# Substitutions in a minibinder against a Hydrogenothermaceae thioredoxin-like protein

The binder covered a surface running from the target's N-terminal helix, across a glycine-rich loop, to a loop bearing a tryptophan. The target was a thioredoxin-like fold domain-containing protein from Hydrogenothermaceae, and the binder a helical miniprotein of 79 residues. All structures and changes in binding were computed, and none was checked by experiment.

Target sequence: MFPEGADTFLKKRFNELIDPVKLILRKSGKDIDRDIEKVLESISTFSEKISIEINESLSCIDAPCISIQTTEKDFGIRFMGKPDGGEFKTFIDTIVMVSRNEYDLSERTVELIEQIDRPVEIKVFITNTCGWCPPAVLKSYSFAMVNEYITATAIDCYIFSDLAVKYNVATVPKIVINDKVEQIGLKDENQLLGSIFASIS

Starting binder: SVPPAMASAFAAALAAGNSSENLEGLQSHFFEFVEEFERNGEGKISADEFEEMLDIEQDYLKAYQEGRAEEFIEELARR

Here is the predicted structure of the unmutated complex.
């Protein structure tokens, strides 16, 4: 349940939607699924352009996992976690970004990324108490919107503590690309671009 | 902009959570803070005020990660 201030905020932000958005949940089979469904259902009540789907076949690194996509196009944008607390605004901003097909990348970066013809998997490890995580997530999602070979997944380290241990996540954000290249902390667009190309060299 | 009373109340909530208590607990209480503030007779929080409070929370988390949480709280309380 959202406070009334959140209702007004969501209505205002969702007036910006253009393309209908589908939030697709792949369930984990654990109790947290119920909490996630409640958050998604609450969000969807603020616009007829937002729909929810449960799909156990959704392509994800692990579950629970939410695809944030338009009804017509899957950009490979994934959120592994519960979109509340410090992750709430990022989740809402992503819905708007996807609906409007808008991303914050220079034209030069777009031209270079469009040439990629091999899979690039970006993992962004985050927590809901991480202030520098939102810009890292949104930038990674921007790369995924440009090229169908690029996927970007935000991964909550508390919910996915086994993955956080596996990838030696000590501080967040931590970005891991194709399990080959690591970036600790928020880096600028050119550094992330360089890491993406390094991952496919 | 956020009213001074709202900024002062949020600074107090952050100060309480910034003690030895769980930071994750403070983060999960943000919506509860907004509800409590509205219930205490300040009226409804506008969409712009709510969004600004989310931005303030993000800035607090940045300050916390940089070891500047107390400085941030003091600056927020003075607004």
């Amino acid at each position: 349940m959202f406070p009334e201030g959140a209702d007004t905020f969501l209505k205002k932000r969702f007036n910006e939607l253009i393309d209908p958005v589908k939030l697709i949940l792949r369930k984990s089979g654990k109790d947290i699924d119920r909490d996630i469904e409640k958050v998604l259902e609450s969000i969807s009540t603020f616009s007829e352009k937002i729909s929810i789907e449960i799909n156990e076949s959704l392509s994800c690194i692990d579950a629970p996992c939410i695809s944030i996509q338009t009804t017509e196009k899957d950009f490979g944008i994934r959120f592994m976690g519960k979109p509340d607390g410090g992750e709430f605004k990022t989740f809402i901003d992503t819905i708007v970004m996807v609906s409007r097909n808008e991303y914050d990348l220079s034209e030069r970066t777009v031209e270079l990324i469009e040439q990629i013809d091999r899979p690039v998997e970006i993992k962004v490890f985050i927590t809901n108490t991480c202030g520098w995580c939102p810009p890292a997530v949104l930038k990674s999602y921007s790369f995924a919107m440009v090229n169908e070979y690029i996927t970007a997944t935000a991964i909550d380290c508390y919910i996915f503590s086994d993955l956080a241990v596996k990838y030696n996540v000590a501080t967040v954000p931590k970005i891991v690309i194709n399990d080959k290249v690591e970036q600790i902390g928020l880096k600028d667009e050119n550094q992330l671009l360089g890491s993406i190309f390094a991952s496919i060299s | 902009s956020v009213p001074p009373a709202m900024a002062s109340a949020f600074a107090a909530a952050l100060a309480a959570g910034n003690s030895s208590e769980n930071l994750e607990g403070l983060q999960s209480h943000f919506f509860e803070f907004v509800e409590e503030f509205e219930r205490n007779g300040e009226g409804k929080i506008s969409a712009d005020e709510f969004e600004e409070m989310l931005d303030i929370e993000q800035d607090y988390l940045k300050a916390y990660q940089e070891g500047r949480a107390e400085e941030f709280i003091e600056e927020l309380a003075r607004r």

Each mutant was built on and compared with the template, the best binder up to that point.

## Ile45Gln

Ile45Gln made predicted binding much weaker. The isoleucine, in a binder loop, had only grazed target Gly5, and the mutant could not be placed reliably. So slight a contact did not explain the loss; the isoleucine may have supported the binder's own fold.

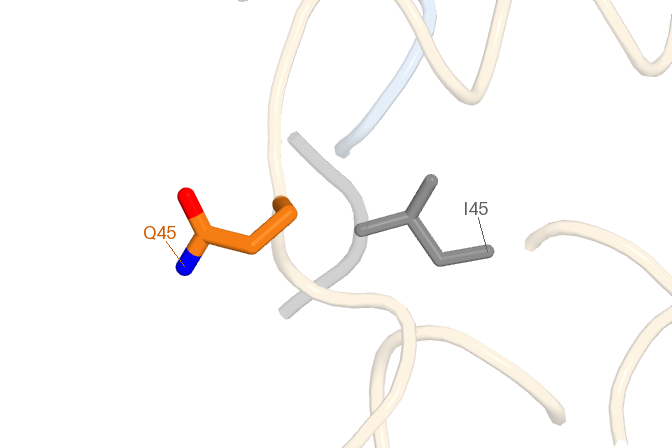
Ile45Gln, with the old side chain gray and the new one orange; target residues, blue in other close-ups, are too distant to appear. Dashes in these pictures mark polar contacts in a single prediction; the text follows the consensus of the predictions, so the two can differ.

## Val34Leu/Glu35Met

Val34Leu/Glu35Met was expected to reduce affinity. Both original residues, in binder helix 2, had rested against target Pro3, and the mutant gave no dependable model of the complex. Leucine may have crowded the proline, but its effect could not be separated from methionine's.

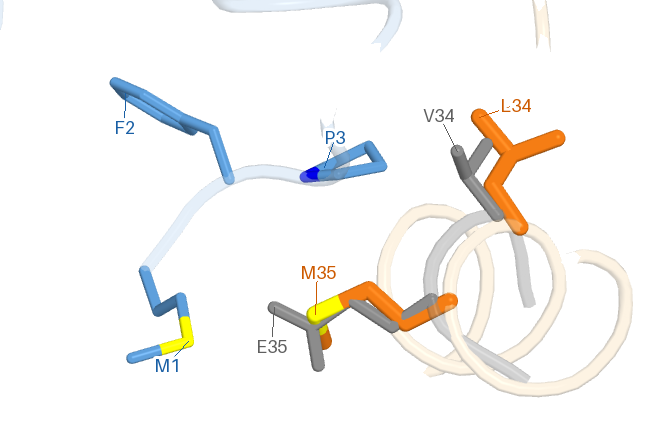
Val34Leu/Glu35Met beside target Met1, Phe2 and Pro3.

## Ala47Gln/Phe50Tyr

With Ala47Gln/Phe50Tyr, predicted binding was far weaker. In binder helix 3, Ala47 had fitted against target Thr8 and Lys12, and Phe50 against target Gly5, Ala6 and Phe9. No convincing pose remained. Both substitutions added size and polarity, which this close meeting of helices probably could not accommodate.

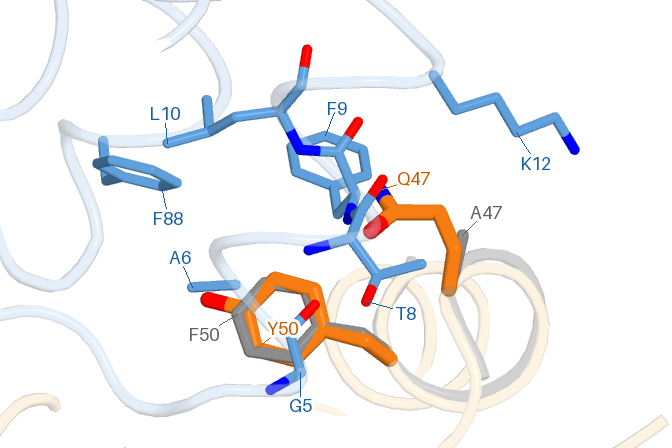
Ala47Gln/Phe50Tyr laid onto the template's pose, near target Gly5, Ala6, Thr8, Phe9 and Lys12.

## Lys62Arg

Lys62Arg left predicted binding about the same and was not kept. Like the lysine, this helix 3 arginine lay against target Gly131 and Trp132. It added a hydrogen bond to the Gly131 backbone, without evident net benefit.

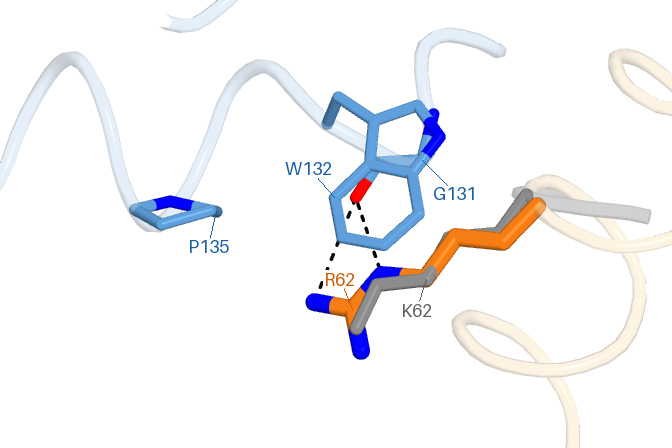
Lys62Arg with target Gly131, Trp132 and Pro135.

## Phe50His

Phe50His was expected to reduce affinity sharply. The phenyl ring had covered target Gly5, Ala6 and Phe9, and with histidine the binder's placement became uncertain. A smaller, more polar ring presumably suited this hydrophobic patch poorly, consistent with the earlier mutant containing tyrosine here.

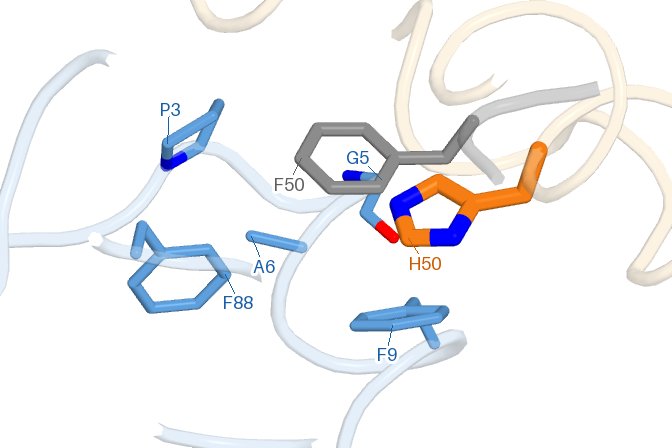
Phe50His laid onto the template's pose, near target Gly5, Ala6, Phe9 and Phe88.

## Ser20Glu

Predicted affinity was essentially unchanged by Ser20Glu, so the template stood. Neither serine nor glutamate at this binder loop position made lasting contact with the target.

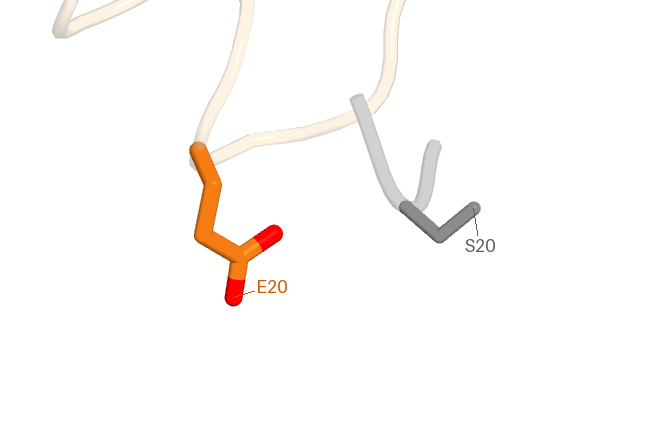
Ser20Glu, with the old binder laid onto the new pose and no target residue nearby.

## Leu23Pro

Leu23Pro made no appreciable difference to predicted binding and was set aside. The leucine, in a binder loop, had leaned on target Thr129. Proline gave up that contact, which seemed dispensable in this template.

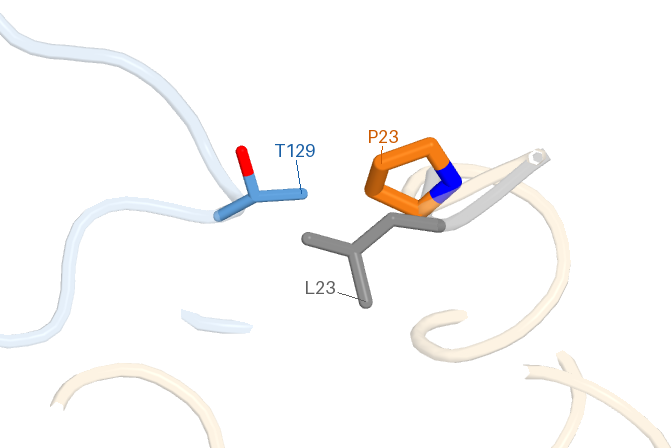
Leu23Pro near target Thr129.

## Glu66Tyr

Predicted binding was weaker with Glu66Tyr. The glutamate in binder helix 3 had both touched target Trp132 and hydrogen-bonded to it, whereas the mutant had no trustworthy pose. A carboxylate was probably a better partner for the indole NH than a bulky phenol.

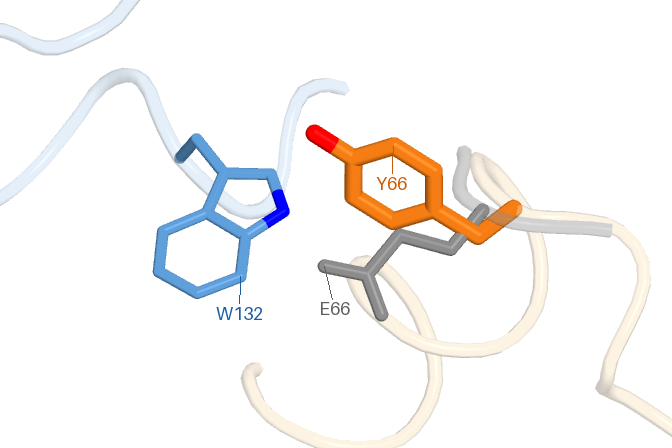
Glu66Tyr beside target Trp132.

## Ala47Leu/Glu51Phe

Ala47Leu/Glu51Phe was expected to reduce affinity greatly. Binder Ala47 had sat against target Thr8 and Lys12, and binder Glu51, a turn further along helix 3, against target Phe9. The new complex could not be modelled with confidence. Crowding at position 47 would fit both this result and the earlier one with glutamine, although neither substitution was tested alone.

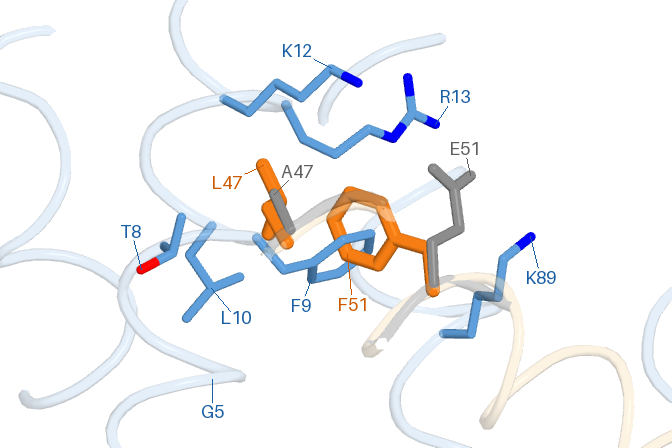
Ala47Leu/Glu51Phe laid onto the template's pose, near target Thr8, Phe9, Lys12 and Lys89.

## Asp55Trp/Gln58Leu

For Asp55Trp/Gln58Leu, predicted binding was much weaker. In binder helix 3, Asp55 had formed a salt bridge with target Lys89, while Gln58 had hydrogen-bonded to the backbone of target Gly131 and touched target Pro134. No reliable pose emerged. The hydrophobic replacements could not reproduce those polar interactions, a likely cost that could not be divided between them.

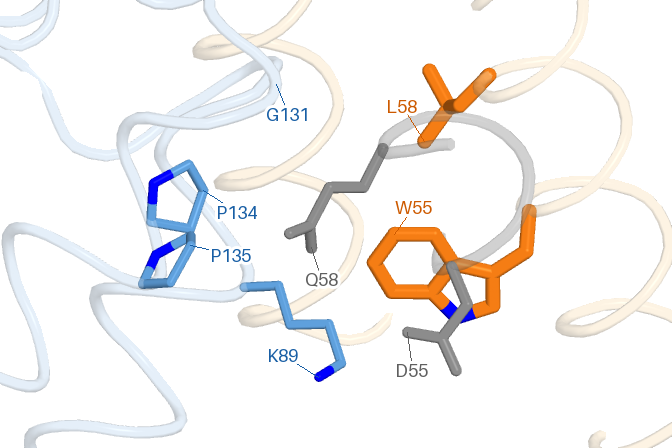
Asp55Trp/Gln58Leu laid onto the template's pose, near target Lys89, Gly131 and Pro134.

## Gln27Trp/Glu57Tyr

Gln27Trp/Glu57Tyr was expected to enhance affinity, and the mutant became the template. In binder helix 2, Gln27 had touched target Gly85, Asn128 and Thr129; tryptophan lay instead against target Asp84, Gly85 and Phe88. In helix 3, Glu57 had lacked a steady partner, but tyrosine reached target Gly85.

Glycine leaves its backbone accessible to flat rings, so better coverage of this loop plausibly explained the gain, though neither substitution could be credited alone. Meanwhile, binder Gln58 left target Pro134 and gained a hydrogen bond to the backbone of target Gly86.

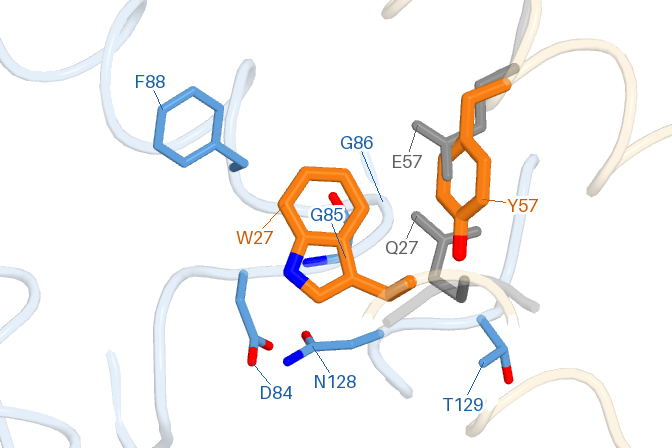
Gln27Trp/Glu57Tyr with target Asp84, Gly85, Gly86, Phe88, Asn128 and Thr129.

## Gln58Asn

Predicted binding was stronger with Gln58Asn, which was carried forward. The shorter amide lost the hydrogen bond to target Gly86 and only brushed target Gly86 and Gly131. These contacts did not account for the improvement.

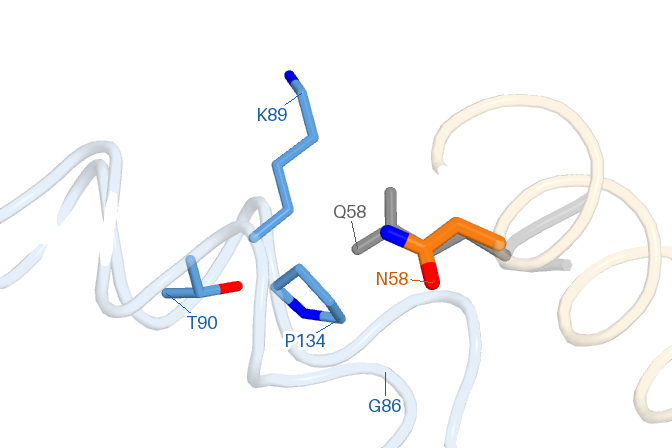
Gln58Asn among target Gly86, Lys89, Thr90 and Pro134.

## Glu66Asp

Glu66Asp strengthened predicted binding and joined the template. Aspartate kept both the hydrogen bond and the packing with target Trp132, and binder Gln65 now also settled against that ring. Taken with the tyrosine result, this suggested that the site favored a carboxylate, with the shorter one perhaps allowing a closer fit.

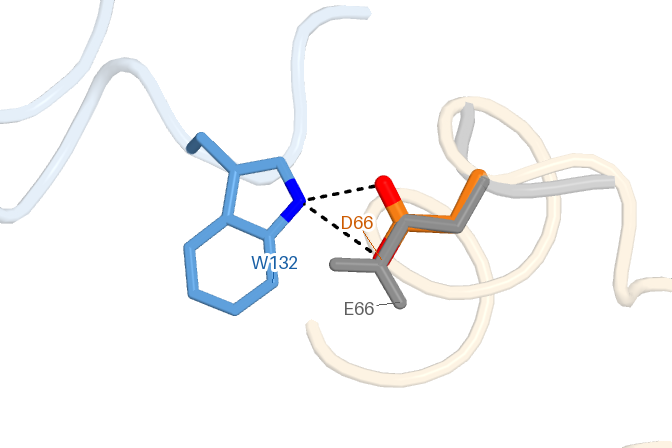
Glu66Asp beside target Trp132.

## Leu23Pro on the updated template

This time Leu23Pro was expected to reduce affinity, and leucine stayed. Both residues touched target Thr129. Elsewhere, binder Gln65 gained contact with target Cys130, and binder Glu38 came close to the like-charged target Glu4. That repulsion may have contributed; the starting binder, in which proline was neutral, already had it.

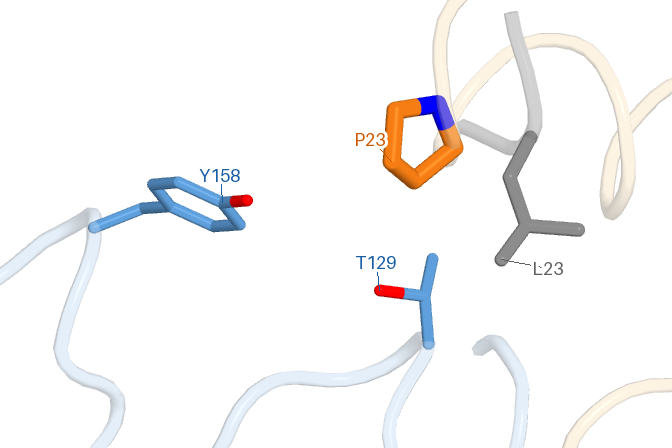
Leu23Pro with target Thr129 and Tyr158.

## Leu23Pro/Lys62Arg

Leu23Pro/Lys62Arg gave weaker predicted binding and was dropped. Proline kept the contact with target Thr129, and arginine again added a hydrogen bond to the backbone of target Gly131. Binder Glu38 once more approached target Glu4. Arginine apparently did not offset the cost seen with proline alone.

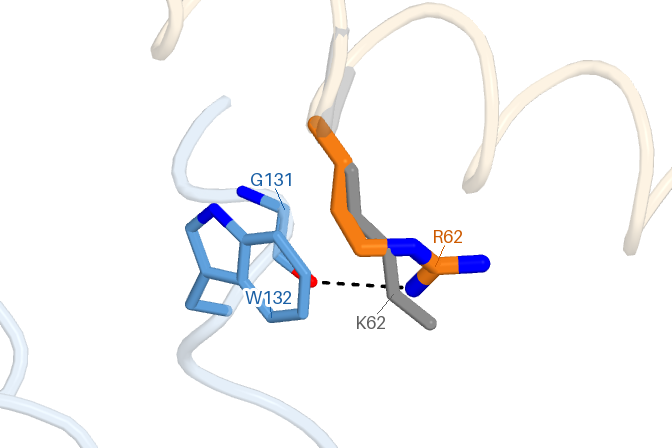
The Lys62Arg substitution of this mutant, with target Gly131 and Trp132.

## Ser19Phe/Ser20Glu

Ser19Phe/Ser20Glu was expected to enhance affinity, and both substitutions were kept. Neither binder loop position held a steady contact with the target before or after, so the interface offered no explanation. The earlier neutrality of Ser20Glu hinted at a role for phenylalanine, but that test used a different template.

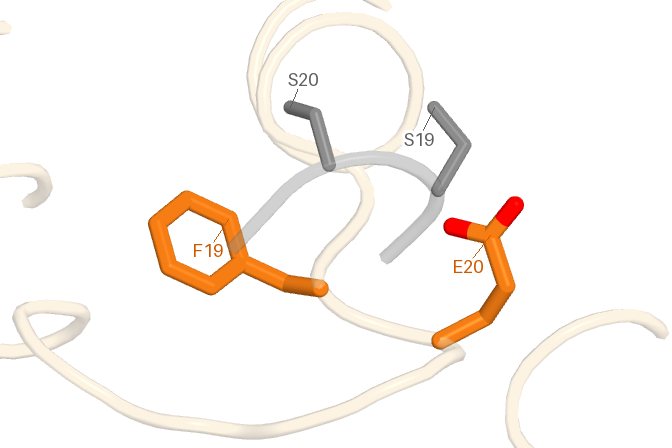
Ser19Phe/Ser20Glu, with the old binder laid onto the new pose and no target residue nearby.

## The resulting binder

The best design carried Ser19Phe/Ser20Glu/Gln27Trp/Glu57Tyr/Gln58Asn/Glu66Asp. Its predicted binding was far stronger than the starting binder's, and its interface was modelled with confidence.

Final binder: SVPPAMASAFAAALAAGNFEENLEGLWSHFFEFVEEFERNGEGKISADEFEEMLDIYNDYLKAYQDGRAEEFIEELARR

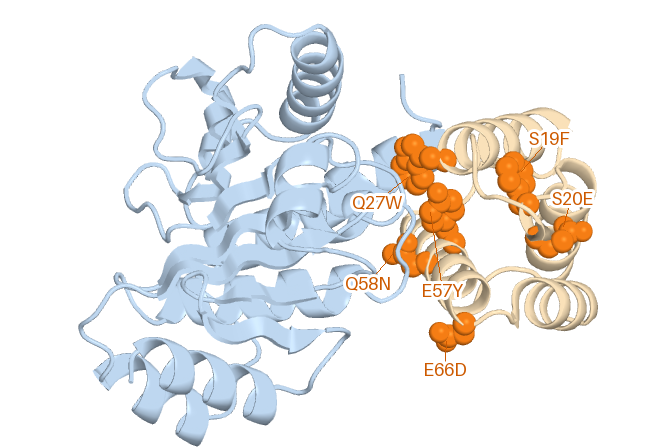
The whole final complex, with the target pale blue, the binder pale orange and side chains that differ from the start as orange spheres.

## What this target wants from a binder

At the target's N-terminal helix, the predictions favored a nonpolar ring at binder position 50 and probably a small residue at 47. Binder Phe31, Val34 and Glu35 covered target Pro3, and binder Leu54 spanned target Phe9 and Phe88. Acidic residues bordered this patch: binder Asp48 paired with target Lys12, and binder Glu51 and Asp55 with target Lys89.

Over target Gly85, the predictions favored tryptophan and tyrosine together at binder positions 27 and 57, with asparagine at 58. At target Trp132 they favored a short carboxylate at binder position 66, alongside binder Lys62 and Gln65. The binder's Phe19/Glu20 pair was also preferred, for reasons the contacts did not reveal.

The predictions argued against a polar ring at binder position 50, tyrosine at 66 and, in the later template, proline at 23. From paired substitutions only, they also disfavored added bulk at 47 and 51, leucine with methionine at 34 and 35, and hydrophobic replacements at 55 and 58.